# Interface mutations in a minibinder against dephospho-CoA kinase

Target, dephospho-CoA kinase from Xanthomonas euvesicatoria pv. vesicatoria: MSDFIVGLTGGIASGKSALAAEFEKLGIPVIDADVVARQVVEPGPILDAIAHRFGRAILLPDGMLDRQALRQIVFADPVQRKALEAITHPAIRAELRRAALAARGPYAIVAIPLLAEAGGRATYPWLDRILVVDIPAALQHARLMRRDGATPELANRMIAAQATRDQREAIADDIVSNDRTPEQLEQEARRLDVVYRVAASEH

Starting binder, 75 residues: MSEEKRERYRKLAEEFFSILEANGLPEIAEEIFREFYRSGLFPVLAGNIEDPEDQLLVMLEVDLELLKKYRKRRQ

Predicted structure:
């Protein structure tokens, strides 16, 4: 089991998942924060806490979360959004750390799309390194429109809602550009894998 | 994007921009959108978080509801 943990982040449409896949090909465990976020609200103690706070009307007949019902409550009221965050986010962070420490490998990657927005290392003090996938804003915008089908206005709003490139780079120990070829991304992953295996062995 | 999700997205986008052209987007709706997005709740509240189309649909639904809310108040 590895106790060396690399946080991986990047802006929307940056190709964070593509870089994560390259590390998976190298045998490195990758823990995805979005997957964990979905898992913690499956039937269980966190969903029970949500239902206690917001009422049982946020449950479907089968006991699963009624995501639309919960959206209606938190969309209209910032106080309700903060209440939901206070339940879900500590649980997500705890599970990310647990899963990373339990994972088998020379080190583990934890993919956190909103790492800079969440407060970076201050919120995730157990991260040993932070790796940022970076692309220029114009390429980010083009990818959202062409690959993801976003209108120009929605793409602009999604990019504007995120931390800036400067804010993401400010938390980075390492930066990988994904503005070129898939082969260059693979080469960067192989280079960083050597770096992280050495760092993990000295940890 | 699936054909079904693409068609739903197109219909929502048409309604959004029709209302926007007629009324403008309230500045408070931009602030609420940013605060909601930065909350980190989209993975909790979206259906298939591995599909960026679900995230886009939720974001557009939020925008449309905000726009309708502020249009209604101005009437």

In the starting model, binder helix 3 lay against a largely hydrophobic patch around target Leu70, Leu84 and Thr88, bordered by Arg71, Phe75 and Arg81. Helices 1, 2 and 4 reached a second target surface, from Asp148 to Gln162. All structures and binding changes were computed predictions, not laboratory measurements. Mutations always refer to the binder.

## The surface around target Arg157 and the helix 3 patch

Step 1 made Pro52→Lys in helix 4, where the proline had grazed target Asp148. The mutation was predicted to be binding-neutral, and the starting design remained the running best. Lysine also only brushed Asp148, apparently forming no useful charge pair.

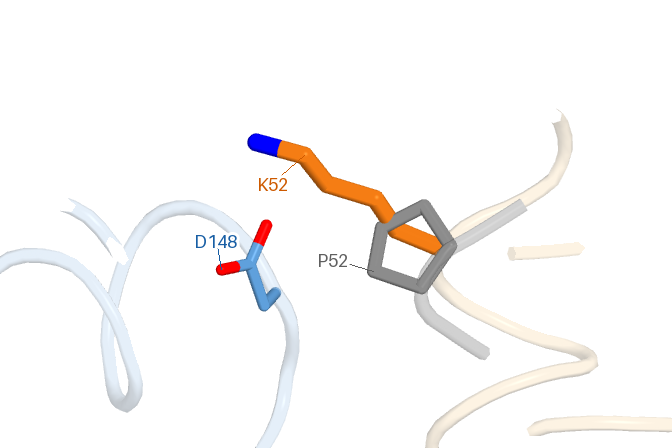
Pro52→Lys beside target Asp148, with the old side chain gray, the new one orange and target residues blue. The close-ups each come from a single predicted structure, whose polar contacts are dashed; a bond that most other predictions lack is treated as absent in the text.

Step 2 combined Asn48→Asp, at a loop residue that had skimmed target Arg38, with Asp63→Leu, at a helix 4 residue salt-bridged to target Arg157. Introducing the pair slightly raised predicted binding, and it was carried forward. Asp48 lay against target Arg67, Leu63 lightly touched target Leu154, and binder Phe17 and Phe33 gained packing with that leucine. An acid near arginine and better hydrophobic contact may have offset the lost bridge, although neither mutation was tested alone.

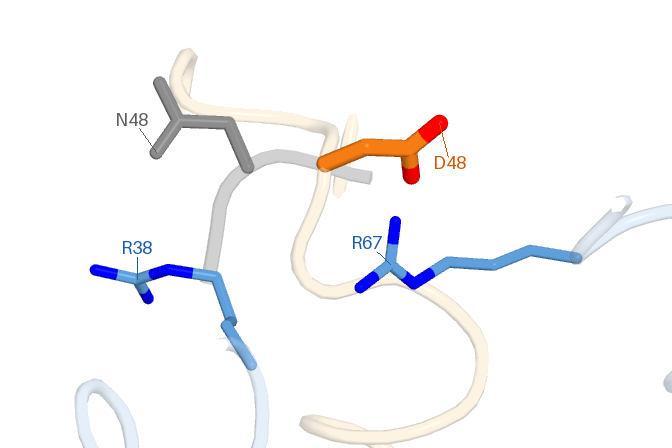
Asn48→Asp with target Arg38 and Arg67.

Step 3 made Tyr9→Trp in helix 1. The tyrosine had contacted target Gly149, Ala150, Thr151 and Leu154 and hydrogen-bonded to the Thr151 backbone. The mutation was of interest because it impaired modelled binding, and it was dropped. No reliable pose emerged; the larger ring, which lacks a hydroxyl, may have fitted this loop poorly.

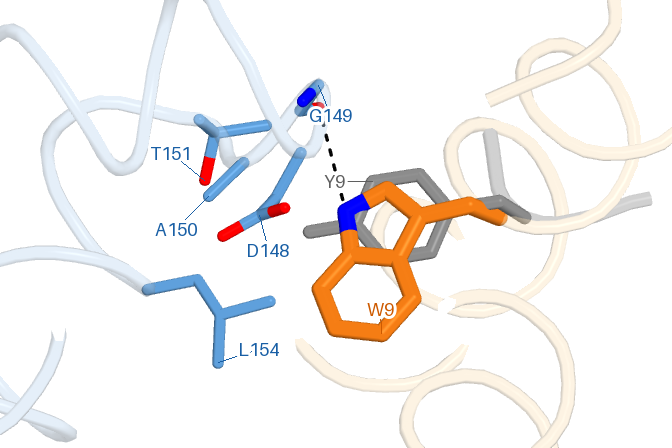
Tyr9→Trp with target Asp148 to Thr151 and Leu154.

Step 4 combined Leu41→Ser, Pro43→Tyr and Val44→Gly in helix 3 with Met59→Phe in helix 4. Leu41 had nestled among target Arg81, Leu84, Glu85 and His89, Pro43 against target Asp34 and Ala37, Val44 against target Ala37 and Thr88, and Met59 against target Met158. The variant was predicted to be far less able to bind and was discarded. It could not be placed with confidence. Stripping two hydrophobic side chains from helix 3 was a plausible cause, though not an isolated one.

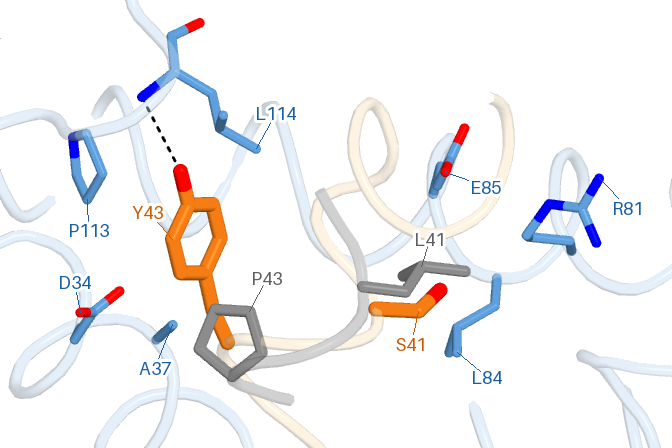
Leu41→Ser and Pro43→Tyr with target Asp34, Ala37, Arg81, Leu84 and Glu85.

Step 5 made Phe33→Met in helix 2, where the ring had rested on target Leu154 and Arg157. Computed binding was flat against the running best, which was retained. Methionine contacted target Arg157 and Met158, suggesting that a flexible hydrophobic side chain could stand in for the ring.

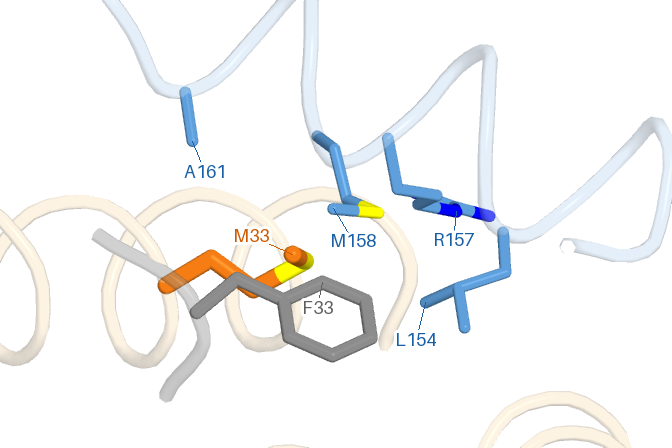
Phe33→Met with target Leu154, Arg157, Met158 and Ala161.

Step 6 combined Phe17→Met, Phe33→Tyr, Tyr37→Trp and Val62→Trp. Both phenylalanines had touched target Leu154 and Arg157, Tyr37 had met target Leu114 and hydrogen-bonded to Gln162, and Val62 had contacted target Phe75. With these mutations the complex was expected to form less readily, and none was kept. No dependable pose was available to explain this, although the enlarged side chains may have crowded the interface.

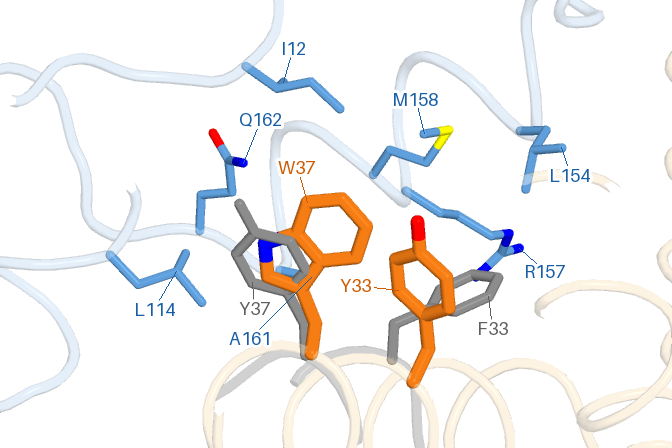
Tyr37→Trp and Phe33→Tyr with target Leu114, Leu154, Arg157 and Gln162.

## The flanks near target Arg81 and Asp34

Step 7 combined Met1→Thr, Leu41→Ser, Asp48→Gln and Arg73→Ile. Met1 had touched target Gly149, Leu41 the patch around target Leu84, and Asp48 target Arg67; Arg73 had no steady partner. The set was a large predicted loss for binding and was rejected. The binder's position was uncertain. Both variants carrying Ser41 had now fared very poorly, which implicated the leucine without proving its role.

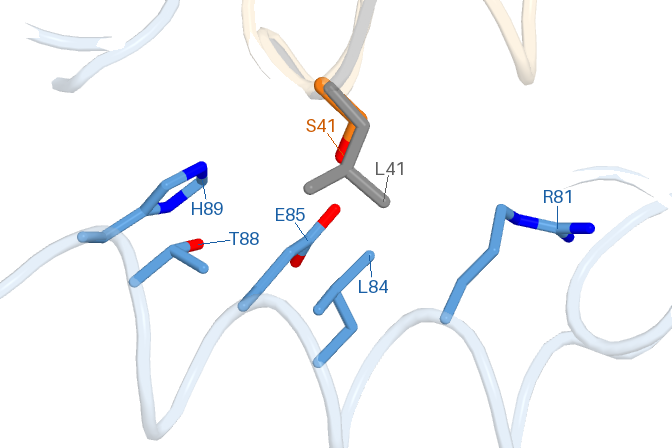
Leu41→Ser with target Arg81, Leu84, Glu85, Thr88 and His89.

Step 8 made Lys69→Glu in helix 4, where the lysine had contacted target Ala76 and hydrogen-bonded to its backbone. Introducing glutamate greatly raised predicted binding, giving a new running best. Glu69 lay against target Ala76 and Pro78 and formed a salt bridge with target Arg81. Replacing a positive charge with a negative one beside that arginine probably accounted for the gain.

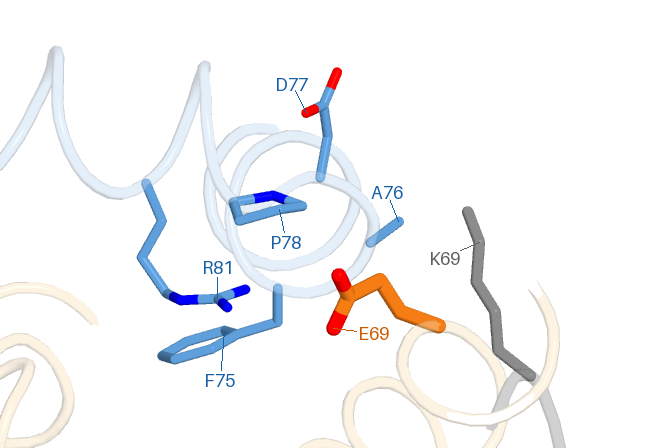
Lys69→Glu with target Phe75 to Pro78 and Arg81.

Step 9 combined Lys5→Thr, Arg34→Ile, Pro52→Lys and Leu64→Asp. Lys5 and Leu64 had lacked steady target contacts, while Arg34 had grazed target Ala161, and Pro52 target Arg147 and Asp148. The set was of interest because it improved modelled binding, and all four were carried forward. The binder shifted: Lys52 formed a salt bridge with target Asp34, Ile34 settled on target Ala161, and binder Leu12 reached target Arg71 and Phe75. Asp64 only brushed target Arg157, and Thr5 had no steady partner. Because Lys52 alone had been neutral, any benefit from it probably depended on the new pose or the other mutations.

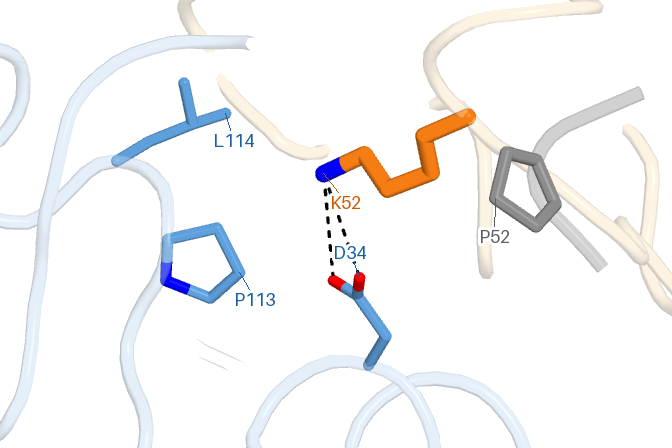
Pro52→Lys with target Asp34, Pro113 and Leu114, the old binder superimposed on the new pose.

## Helix 4 and target Arg147 to Met158

Step 10 combined Glu30→Asp, Phe42→Val, Asp54→Trp and Leu57→Val. Glu30 and Asp54 had formed salt bridges with target Arg157 and Arg147, respectively. Phe42 had touched target Phe75, and Leu57 target Arg147, Ala150, Leu154 and Met158. The variant was predicted to be much less able to bind and was dropped. The pose moved, both bridges disappeared and Val42 lost contact; Asp30 met target Leu154, while Trp54 and, marginally, Val57 met target Arg71. The combined loss of charge pairing and packing was the likely cause.

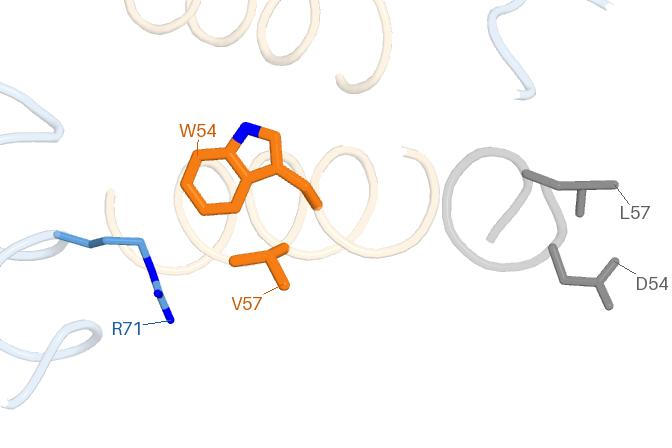
Leu57→Val and Asp54→Trp with target Arg71, the old binder superimposed on the new pose.

Step 11 combined Pro43→Asn, Leu57→Met, Asp64→Ala and Glu69→Lys. Pro43 had rested on target Asp34 and Ala37, Leu57 on the surface around target Leu154, and Asp64 lightly on target Arg157; Glu69 had no steady contact after the step 9 shift. Computed binding was down against the running best, which stood. Asn43 hydrogen-bonded to target Asp34, Met57 moved to target Leu144, Ala64 grazed target Thr151, and Lys69 found no partner. Binder Leu12 also left target Arg71 and Phe75. Disturbed packing may have contributed, but no single mutation could be blamed.

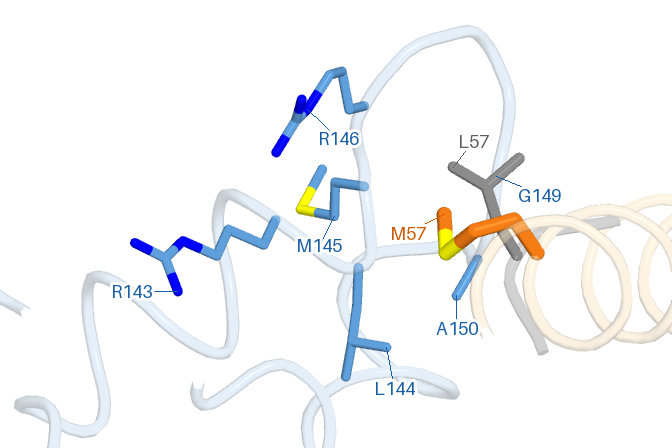
Leu57→Met with target Arg143 to Arg146, Gly149 and Ala150, the old binder superimposed on the new pose.

Step 12 made Leu57→Met alone, at the residue touching target Arg147, Ala150, Leu154 and Met158. The complex was expected to form about as readily, and leucine was retained. Methionine kept target Leu154 and Met158 and added Asp148. A long hydrophobic side chain seemed sufficient, so this mutation by itself was unlikely to explain step 11.

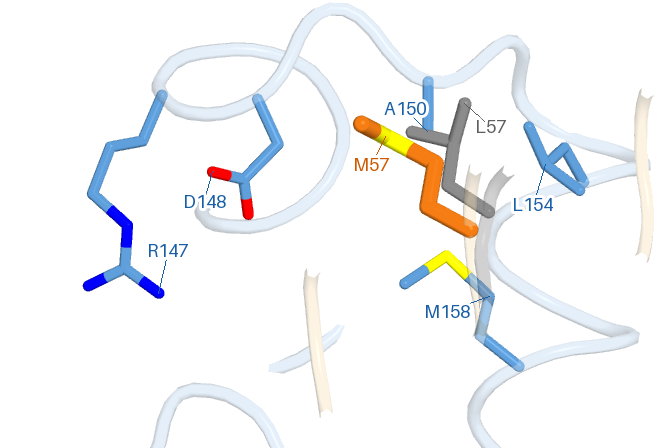
Leu57→Met with target Arg147, Asp148, Ala150, Leu154 and Met158.

Step 13 paired Asp54→Glu with Leu60→Trp. Asp54 had bridged to target Arg147, and Leu60 had covered target Leu154, Arg157 and Met158. The pair was binding-neutral in the prediction and was not adopted. Glu54 preserved the bridge, while Trp60 kept the packing and reached target Ala161, though its backbone hydrogen bond to target Arg157 was gone. Charge and hydrophobic character apparently mattered more than size.

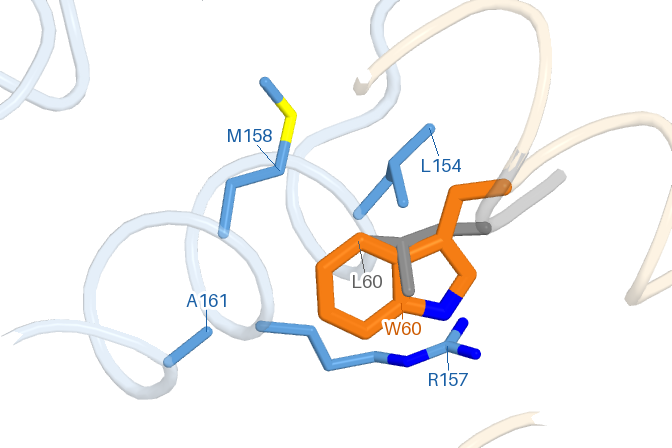
Leu60→Trp with target Leu154, Arg157, Met158 and Ala161.

## Helices 1 and 2 and the connecting loops

Step 14 combined Leu25→Phe, Ile34→Trp, Asp51→Trp and Glu53→Trp. Leu25 had touched target Ala76 and Ile34 target Ala161. Both acids had paired with target Arg147, and Glu53 had also hydrogen-bonded to the target Ala13 backbone. Introducing the four aromatics sharply lowered predicted binding, and they were discarded. No trustworthy pose resulted; lost salt bridges and excess bulk were both plausible causes.

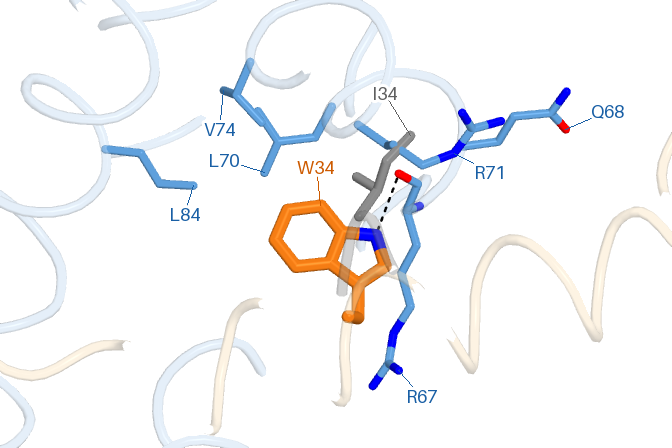
Ile34→Trp with target Arg67, Leu70, Arg71, Val74 and Leu84, the old binder superimposed on the new pose.

Step 15 made Phe36→Leu in helix 2, where the ring had contacted target Val74, Phe75 and Arg81. The mutation was of interest because it hardly moved modelled binding; the running best was unchanged. Leucine still reached target Phe75 and Arg81, suggesting that aromaticity was dispensable here.

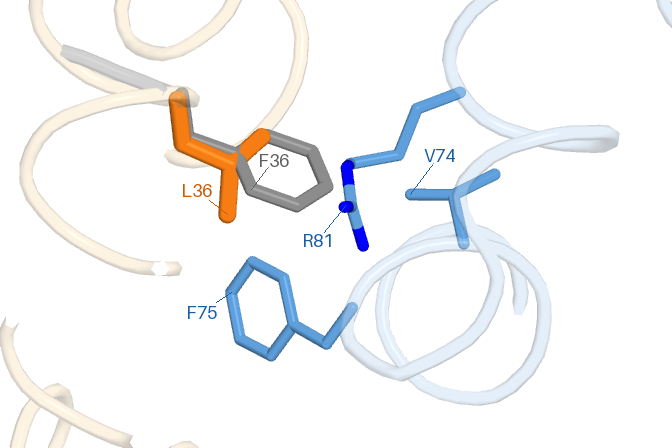
Phe36→Leu with target Val74, Phe75 and Arg81.

Step 16 combined Glu15→Phe, Tyr37→Trp, Ala46→Ile and Gly47→Asp. Glu15 had formed a salt bridge with target Arg71. The others had made only glancing contacts, Tyr37 near target Leu114 and Ala161, and Ala46 and Gly47 near target Arg67. The variant was predicted to be less able to bind and was set aside. Phe15 met target Gln68 and Phe75, Ile46 met target Arg71, Asp47 bridged to target Arg38 and Arg67, and Trp37 stayed peripheral. These additions apparently failed to repay the lost Glu15 bridge and the departure of binder Leu12 and Ile19 from target Phe75.

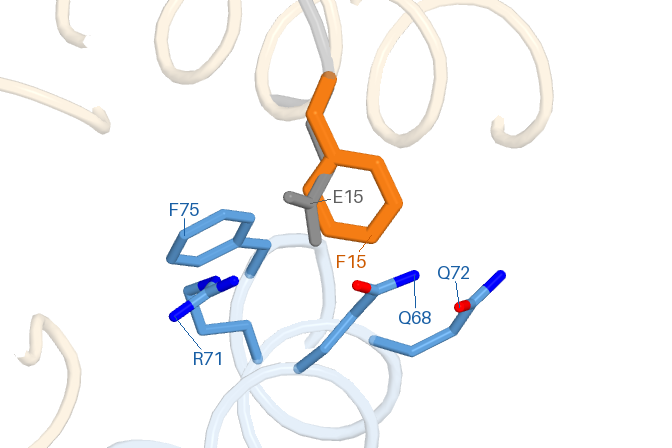
Glu15→Phe with target Gln68, Arg71, Gln72 and Phe75.

Step 17 made Phe16→Leu in helix 1, where the ring had lain against target Phe75. Computed binding was level with the running best, so phenylalanine stayed. Leucine kept the same partner, again suggesting that target Phe75 accepted aliphatic as well as aromatic neighbours.

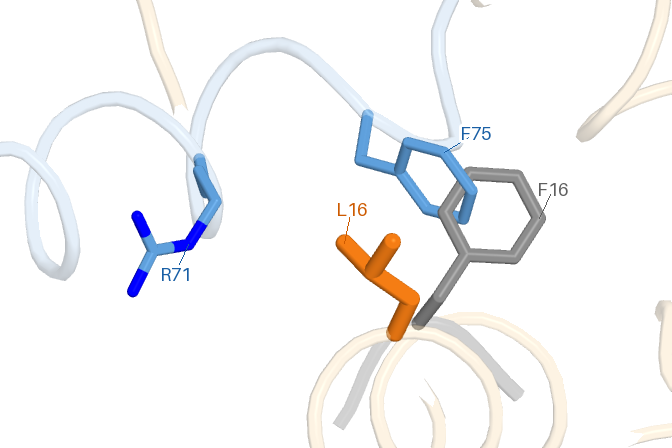
Phe16→Leu with target Arg71 and Phe75.

Step 18 combined Leu25→Gly, Arg38→Met, Gly40→Leu and Lys52→Val. Leu25 had touched target Ala76, and binder Arg38 had hydrogen-bonded to the backbone of target Ala161 and Gln162. Gly40 had skimmed target His89 and Leu114, and Lys52 had paired with target Asp34. The complex was expected to form far less readily, and the set was rejected. With no secure pose the cause remained open, but the mutations removed polar partners and may have strained the loop at Gly40.

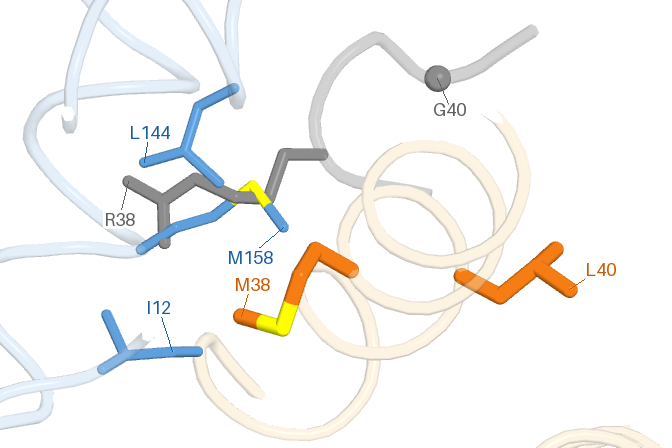
Arg38→Met and Gly40→Leu with target Ile12, Leu144 and Met158, the old binder superimposed on the new pose.

Step 19 made Ser39→Ala at the end of helix 2, where the backbone had hydrogen-bonded to target His89. The mutation was a slight predicted gain for binding and was kept. The hydrogen bond persisted, and binder Leu45 lost contact with target Phae75, so the contacts did not explain the gain. Alanine's greater helix propensity was one possibility.

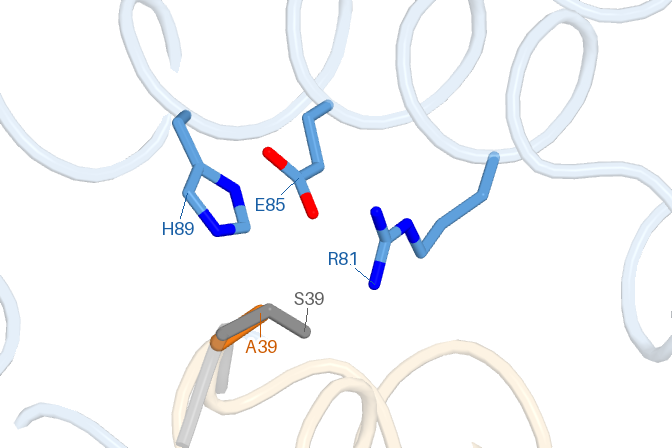
Ser39→Ala with target Arg81, Glu85 and His89.

## The whole interface

The best design overall carried Lys5→Thr, Arg34→Ile, Ser39→Ala, Asn48→Asp, Pro52→Lys, Asp63→Leu, Leu64→Asp and Lys69→Glu. It was predicted to bind far better than the starting design, with a confidently modelled interface.

Final binder: MSEETRERYRKLAEEFFSILEANGLPEIAEEIFIEFYRAGLFPVLAGDIEDKEDQLLVMLEVLDELLKEYRKRRQ

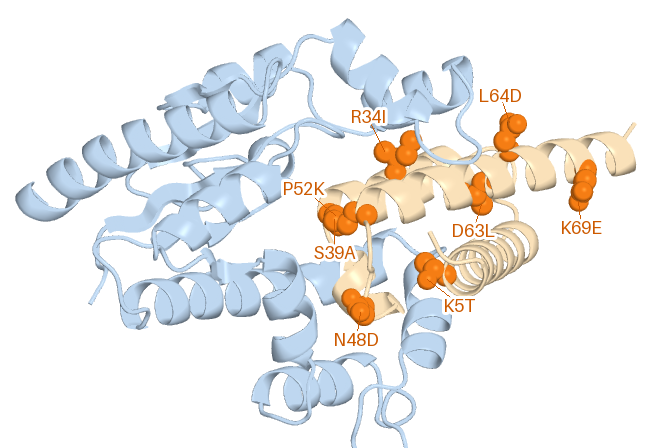
The final complex, with the target pale blue, the binder pale orange and side chains that differ from the start shown as orange spheres.

The predictions favored hydrophobic contact with two target surfaces. Binder Leu41, Val44 and Leu45 covered the patch around target Leu70, Leu84 and Thr88, while binder Leu12, Phe16, Ile19, Phe36 and Phe42 surrounded neighbouring target Phe75. Binder Ile34, Leu56, Leu57 and Leu60 covered target Leu154, Met158 and Ala161. Leucine at 16 or 36 and methionine at 57 were tolerated.

Around these surfaces, the predictions favored complementary charge: acids at binder 51, 53 and 54 for target Arg147, acids at 15, 30, 35 and 48 for target Arg71, Arg157, Arg81 and Arg38, respectively, and lysine at 52 for target Asp34. Binder Arg38 supplied hydrogen bonds to the target backbone. Glutamate at 69 gave the largest predicted gain of any single mutation, although its salt bridge did not survive the change of pose.

The predictions disfavored tryptophan at 9 in the earlier pose. They also disfavored combinations that put serine at 41, introduced several bulky aromatics, or replaced salt-bridging residues with hydrophobic ones, although the share of each mutation in those losses remained unresolved.